User: Which surface does this minibinder cover on its target, a transcriptional repressor from the Terrabacteria group?

Target: MTVSTKNFRKRNAILTCLRQRTDHPSAEMIFNSLKPEIPDLSIGTVYRNLSIFRQQGVATSVATVGGVERFDGTVEPHVHFICNECGCVIDLHQMQTPEALGTEAASCVGGRVDGCQLSFTGVCKECLANQKPGSETA

Starting binder: SAYMALKRILEEFMGPDDEPATKEEFMEFLRSRAASMSPEEKRMVRRMRREIGSFEDIKRFFGLN

Predicted structure:
């Protein structure tokens, strides 16, 4: 047995937490959510399991905000927007899926596309509204 | 000191559950804490990344098993 009963329970809890959230958590956010339920959980265990999930293709790193990776447990491709000002990570569910671009990429290469990751960076609506026109003279 | 500050961060990373981790996973955690690190601590992290090849050797560097 390469995985103990404790390790399976912790891994399943981490994956479930990741899949239930829409706020694209960091490792520390996942840890803080689970620590009350799993008192012997370490943040190192969270990092290890996120690394495993990335290798298995069941989780992705969708952004880096202030040097901290943010994760998504959704297996279906979708597009994200990252605000450079506040660091929010927003799902763009109404945009065309990366699959359409994947088909075009496969045609260009003459191969098979097994994944795609698309995101935009910029300034979200709330942060943009806070940028008053008269606050900058240069 | 930078040694003691980074030792505390390593102890936080490990916690009570003793699950093995990799050097790269610990380095990722250190990147998540970079905003709160002194210049001396950052210099030590860069040295550790360069000079210590495994998580087990990092634990040994800080006197942990």
């Amino acid at each position: 047995m390469t995985v103990s009963t404790k390790n399976f329970r912790k891994r399943n809890a981490i994956l479930t937490c990741l899949r239930q959230r829409t706020d694209h958590p960091s490792a520390e956010m996942i840890f803080n959510s689970l620590k009350p339920e799993i008192p012997d959980l370490s943040i190192g265990t969270v990092y290890r399991n996120l690394s495993i999930f990335r290798q298995q293709g069941v989780a992705t790193s969708v952004a880096t905000v202030g040097g901290v990776e943010r994760f998504d447990g959704t297996v279906e491709p979708h597009v994200h927007f990252i605000c450079n000002e506040c660091g929010c990570v927003i799902d763009l569910h109404q945009m065309q899926t990366p699959e359409a671009l994947g088909t075009e990429a496969a045609s260009c290469v003459g191969g098979r596309v097994d994944g795609c990751q698309l995101s935009f960076t910029g300034v979200c609506k709330e942060c943009l509204a806070n940028q008053k026109p008269g606050s900058e003279t240069a | 000191s930078a040694y003691m500050a980074l030792k505390r961060i390593l102890e936080e990373f490990m916690g009570p559950d003793d699950e093995p981790a990799t050097k790269e996973e610990f380095m990722e955690f250190l990147r998540s804490r970079a905003a709160s690190m002194s210049p001396e601590e950052k210099r030590m992290v860069r040295r550790m990344r360069r000079e210590i090849g495994s998580f087990e050797d990092i634990k040994r560097f800080f006197g942990l098993n």

Advisor: It covers the target helix bearing Ile43, Gly44, Thr45, Tyr47, Arg48 and Ser51, the preceding loop around Ser42, and the nearby Lys10, Glu28 and Glu69. All structures and binding effects here are predicted from computed models, not measured. Each mutant is compared with the parent, the best design so far.

User: Does tyrosine in place of the binder's Ala21 improve or worsen binding?

Advisor: It improves predicted binding. Alanine in this loop has no lasting contact with the target, whereas tyrosine hydrogen-bonds to target Ser42 and lies against Gly44 and Arg48. The larger side chain probably fills unused space. This mutant becomes the parent.

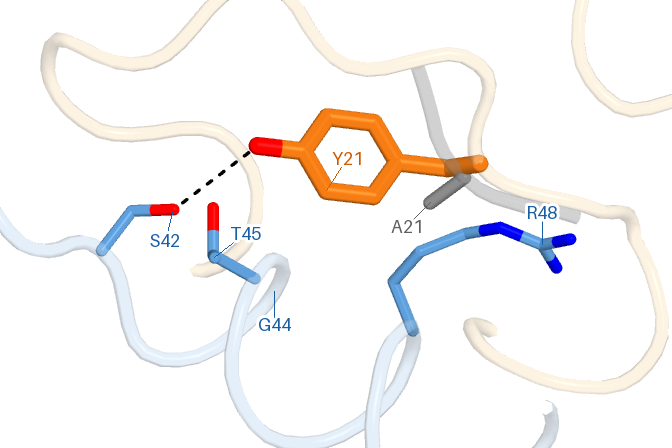
Tyrosine (orange) in place of Ala21 (gray), with target Ser42, Gly44, Thr45 and Arg48 (blue). Each close-up shows one of several predicted models, with close polar atoms joined by dashes; some don't hold up in repeat predictions, and the text doesn't count them.

User: With serine in place of Phe13, mutant and parent bind about equally. True or false?

Advisor: False; the mutant is predicted to bind far worse. Phe13, in the binder's first helix, rests on target Gly44 and Tyr47 and makes a backbone hydrogen bond with Gly44. Serine yields no reliable bound structure. It is probably too small to cover the surface that glycine leaves exposed.

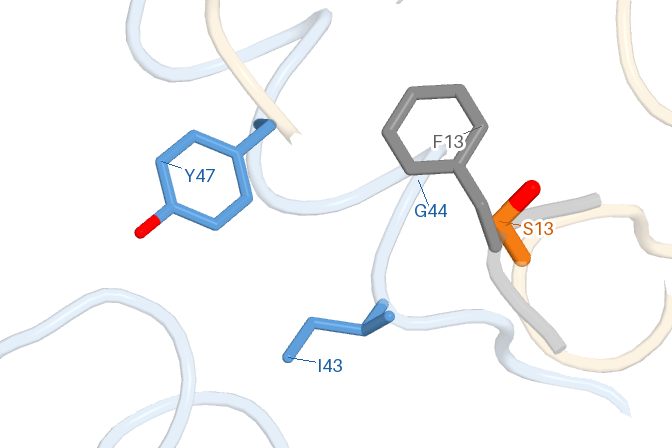
Serine in place of Phe13, with target Ile43, Gly44 and Tyr47.

User: Give me a call on phenylalanine in place of Tyr21: keep, cut, or indifferent?

Advisor: Cut; predicted binding worsens sharply. The ring still meets target Gly44 and Arg48, and adds Thr45, but has no hydroxyl to bond with Ser42. Binder Phe13 and Glu25 also lose touch with target Tyr47, although binder Glu19 gains polar contacts. The cost may reflect this wider shift as well as the missing bond.

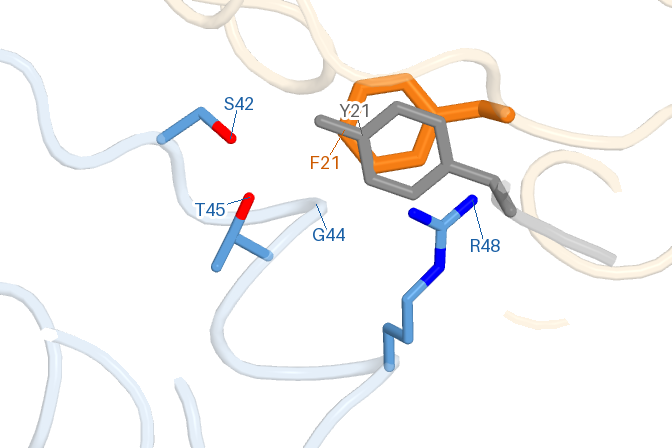
Phenylalanine in place of Tyr21, with target Ser42, Gly44, Thr45 and Arg48.

User: Does aspartate in place of Glu25 make the association less stable?

Advisor: No, the modelled association becomes more stable. In the binder's second helix, aspartate keeps the salt bridge to target Arg48 and the contact with Tyr47, while letting go of Ser51. A shorter acid may hold its charge in position more easily, though the contacts show no obvious gain. Asp25 carries forward.

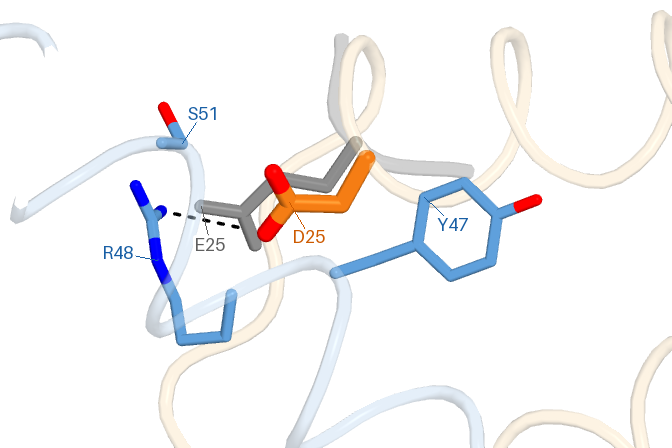
Aspartate in place of Glu25, with target Tyr47, Arg48 and Ser51.

User: Do asparagine in place of Glu19 and tyrosine in place of Arg33 together improve or worsen binding?

Advisor: They worsen predicted binding. Binder residue 19, in the loop, trades a hydrogen bond to target Asn7 for one to Thr45. Tyr33 offers no steady replacement for arginine's salt bridge to target Glu28, and binder Ser32 loses its bond to target Tyr47. The lost charge pair may matter, but the mutations cannot be judged separately.

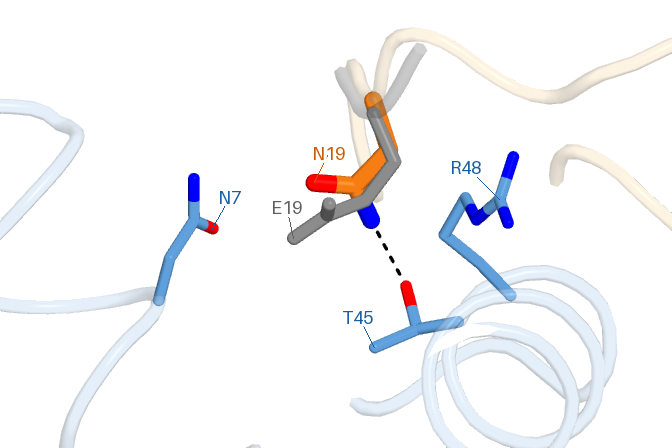
Asparagine in place of Glu19, with target Asn7, Thr45 and Arg48.

User: Lysine in place of Thr22 leaves binding about the same. True or false?

Advisor: True, as predicted here. This loop threonine only grazes target Arg48. Lysine lies against it but brings positive charges together, so added contact and repulsion may cancel. The parent keeps Thr22.

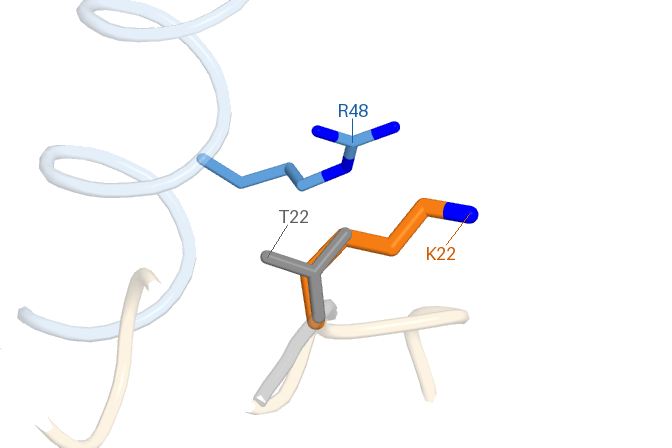
Lysine in place of Thr22, with target Arg48.

User: Keep, cut, or indifferent on arginine in place of the binder's Glu28, with aspartate in place of Ser32?

Advisor: Keep; computed binding improves. Both sit in the second helix. Arg28 stays against target Tyr47, bonds to Ser51 and removes a negative charge near Glu69, though it approaches the positive Arg54. Asp32 preserves serine's hydrogen bond to target Tyr47, touches Tyr47 and Val68, and bonds to the Glu69 backbone. Binder Tyr21 loses its bond to target Ser42, so that bond appears dispensable here. Either mutation could supply the gain, and both enter the parent.

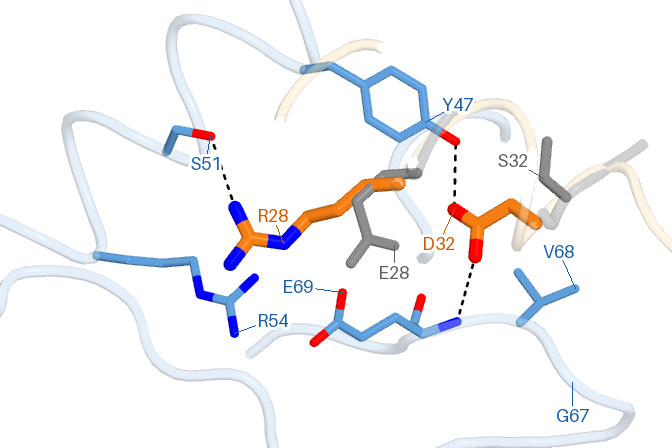
Arginine in place of binder Glu28 and aspartate in place of Ser32, with target Tyr47, Ser51, Arg54, Val68 and Glu69.

User: Do leucine in place of Asp17 and tryptophan in place of Asp32 destabilize the complex?

Advisor: Yes, greatly in the prediction, which finds no dependable binding arrangement. The binder's loop residue Asp17 forms a salt bridge with target Lys10 and hydrogen bonds with Ser42 and Thr45, which leucine's side chain cannot do. Tryptophan may also crowd target Tyr47 and Val68. Either change could be responsible.

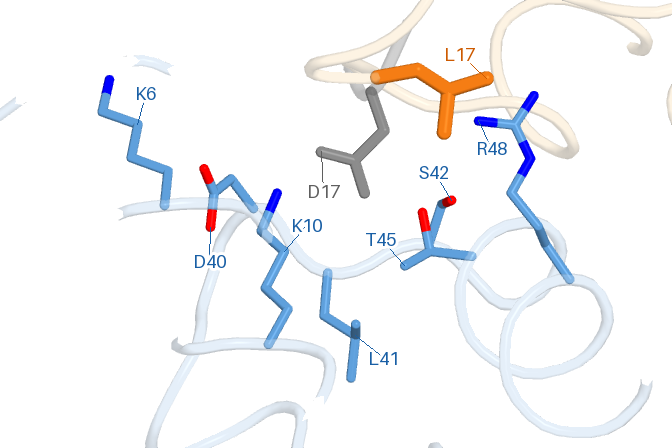
Leucine in place of Asp17, with target Lys10, Asp40, Ser42 and Thr45.

User: Can you tell me whether isoleucine in place of Asp32 improves or worsens binding?

Advisor: It worsens modelled binding. Isoleucine touches target Val68 but gives up the hydrogen bonds to Tyr47 and the Glu69 backbone. Binder Arg28 gains a salt bridge to target Glu69, while binder Arg33 loses its own to target Glu28. The site seems to prefer a hydrogen-bond acceptor.

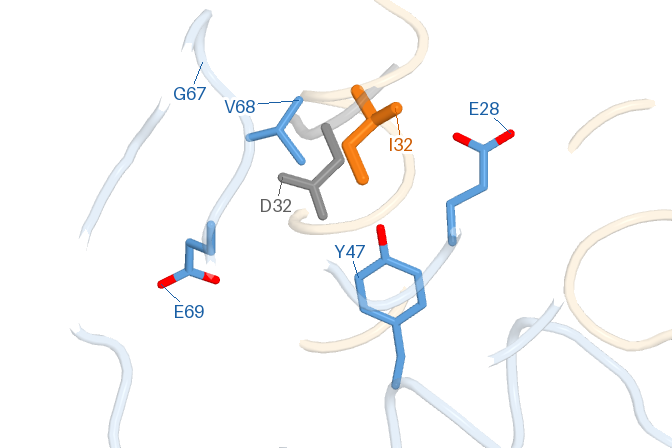
Isoleucine in place of Asp32, with target Glu28, Tyr47, Val68 and Glu69.

User: The mutant with methionine in place of Phe29 binds about as well as the parent. True or false?

Advisor: True; predicted binding is about equal. From the second helix, both side chains nestle against target Ile43 and Tyr47, suggesting that a long nonpolar chain can stand in for the ring. Phe29 stays.

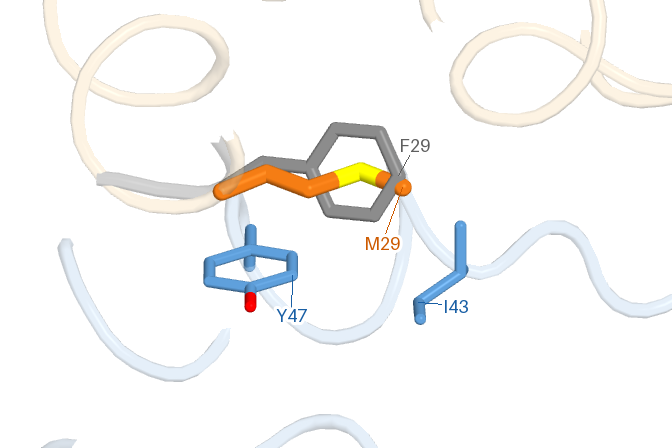
Methionine in place of Phe29, with target Ile43 and Tyr47.

User: What is your call on proline in place of Asp25 plus serine in place of Asp32?

Advisor: Cut; binding is expected to worsen. Proline still touches target Tyr47 and Arg48 but loses the salt bridge and the Ser51 hydrogen bond, and it may strain the helix. Serine keeps the bond to target Tyr47 without reaching Val68 or Glu69. Both remove polar contacts, so neither takes sole blame.

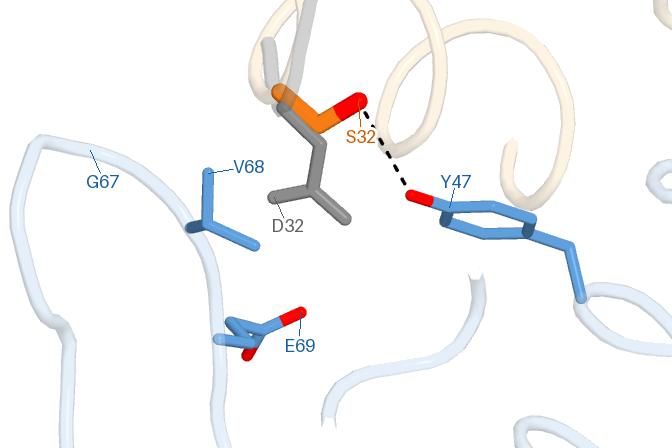
Serine in place of Asp32, with target Tyr47, Val68 and Glu69.

User: Is the association less stable with threonine in place of Asp17 and lysine in place of Asp25?

Advisor: Yes, it is predicted to be far less stable, and the binder has no trustworthy placement. The parent's aspartates pair with target Lys10 and Arg48. Threonine removes one negative charge and lysine reverses the other, plausibly undoing both pairings, though their separate costs are unknown.

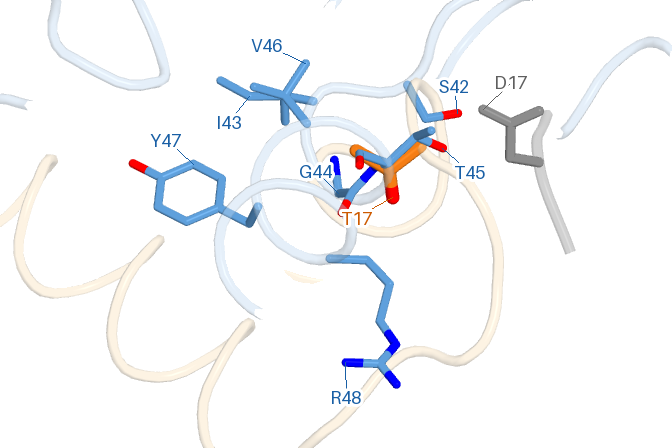
Threonine in place of Asp17, overlaid on the parent's pose, with target Ser42, Gly44, Thr45 and Arg48.

User: Does isoleucine in place of Phe13 improve or worsen binding?

Advisor: It greatly worsens predicted binding. Isoleucine retains the contact and backbone bond with target Gly44 but misses Tyr47. It gains a backbone bond to target Ser42, while binder Met14 and Asp17 lose theirs. A short, branched side chain probably cannot span the patch as the flat ring does.

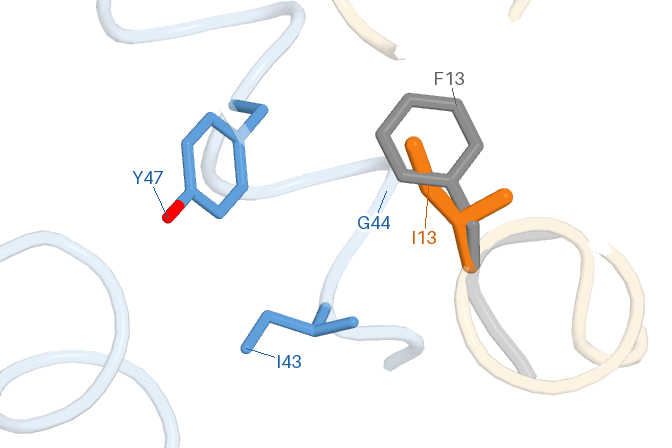
Isoleucine in place of Phe13, with target Ile43, Gly44 and Tyr47.

User: Leucine in place of Phe13 with valine in place of Phe29 matches the parent. True or false?

Advisor: False; the mutant is predicted to bind worse. Leucine likewise touches target Gly44 without reaching Tyr47, and valine keeps Tyr47 but loses Ile43. Binder Asp25 also slips away from target Tyr47 and Ser51. Together, the smaller side chains probably leave this nonpolar patch underfilled.

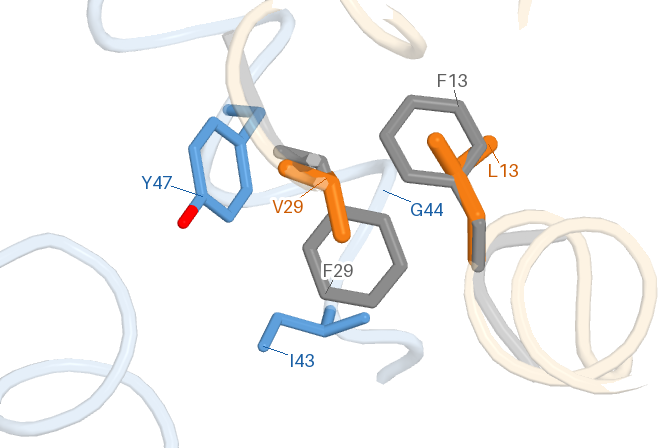
Leucine in place of Phe13 and valine in place of Phe29, with target Ile43, Gly44 and Tyr47.

User: Keep, cut, or indifferent on leucine in place of Asp32?

Advisor: Cut; computed binding is far worse, with no credible complex to inspect. Like isoleucine, leucine cannot reproduce aspartate's hydrogen bonds to target Tyr47 and the Glu69 backbone. The contacts do not explain why its penalty is larger.

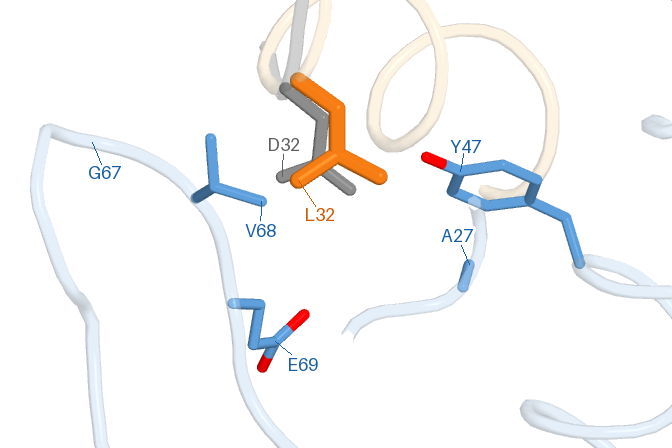
Leucine in place of Asp32, overlaid on the parent's pose, with target Tyr47, Val68 and Glu69.

User: Does histidine in place of Arg28 make the association less stable?

Advisor: No, predicted stability is about the same. Histidine stays against target Tyr47, adds Phe71 and bonds to Glu69 instead of Ser51. Binder Asp25 also loses its Ser51 bond. Gains and losses seem to balance, and Arg28 stays.

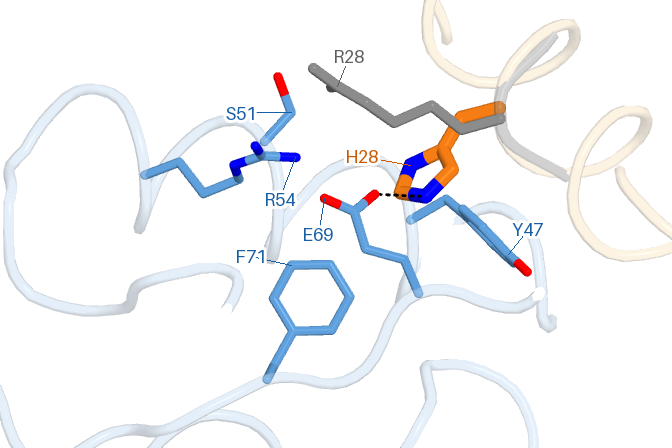
Histidine in place of Arg28, with target Tyr47, Ser51, Arg54, Glu69 and Phe71.

User: Which design is best overall, and what does this target want from a binder?

Advisor: The best carries Tyr21, Asp25, Arg28 and Asp32, and is predicted to bind far better than the start, with a confidently modelled interface.

Its sequence: SAYMALKRILEEFMGPDDEPYTKEDFMRFLRDRAASMSPEEKRMVRRMRREIGSFEDIKRFFGLN

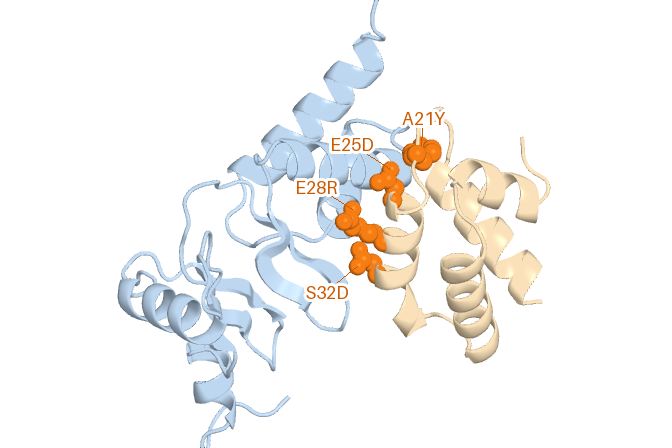
The whole final complex, with the target pale blue, the binder pale orange and side chains that differ from the start as orange spheres.

The predictions favor large side chains over target Ile43, Gly44 and Tyr47. On the binder, that means phenylalanine at 13, phenylalanine or methionine at 29, and tyrosine at 21, against target Gly44 and Arg48. Tyrosine beats phenylalanine there, although its hydrogen bond is absent from the best design.

Around that center, they favor binder aspartates: at 25 for target Arg48, at 32 for Tyr47 and the Glu69 backbone, and probably at 17 for Lys10, Ser42 and Thr45, though that position changes only in double mutants. Binder position 28 accepts arginine or histidine, and Arg33 may be worth retaining opposite target Glu28. They disfavor smaller side chains at 13, nonpolar ones at 32, and combinations that remove the acids facing the target's positive charges.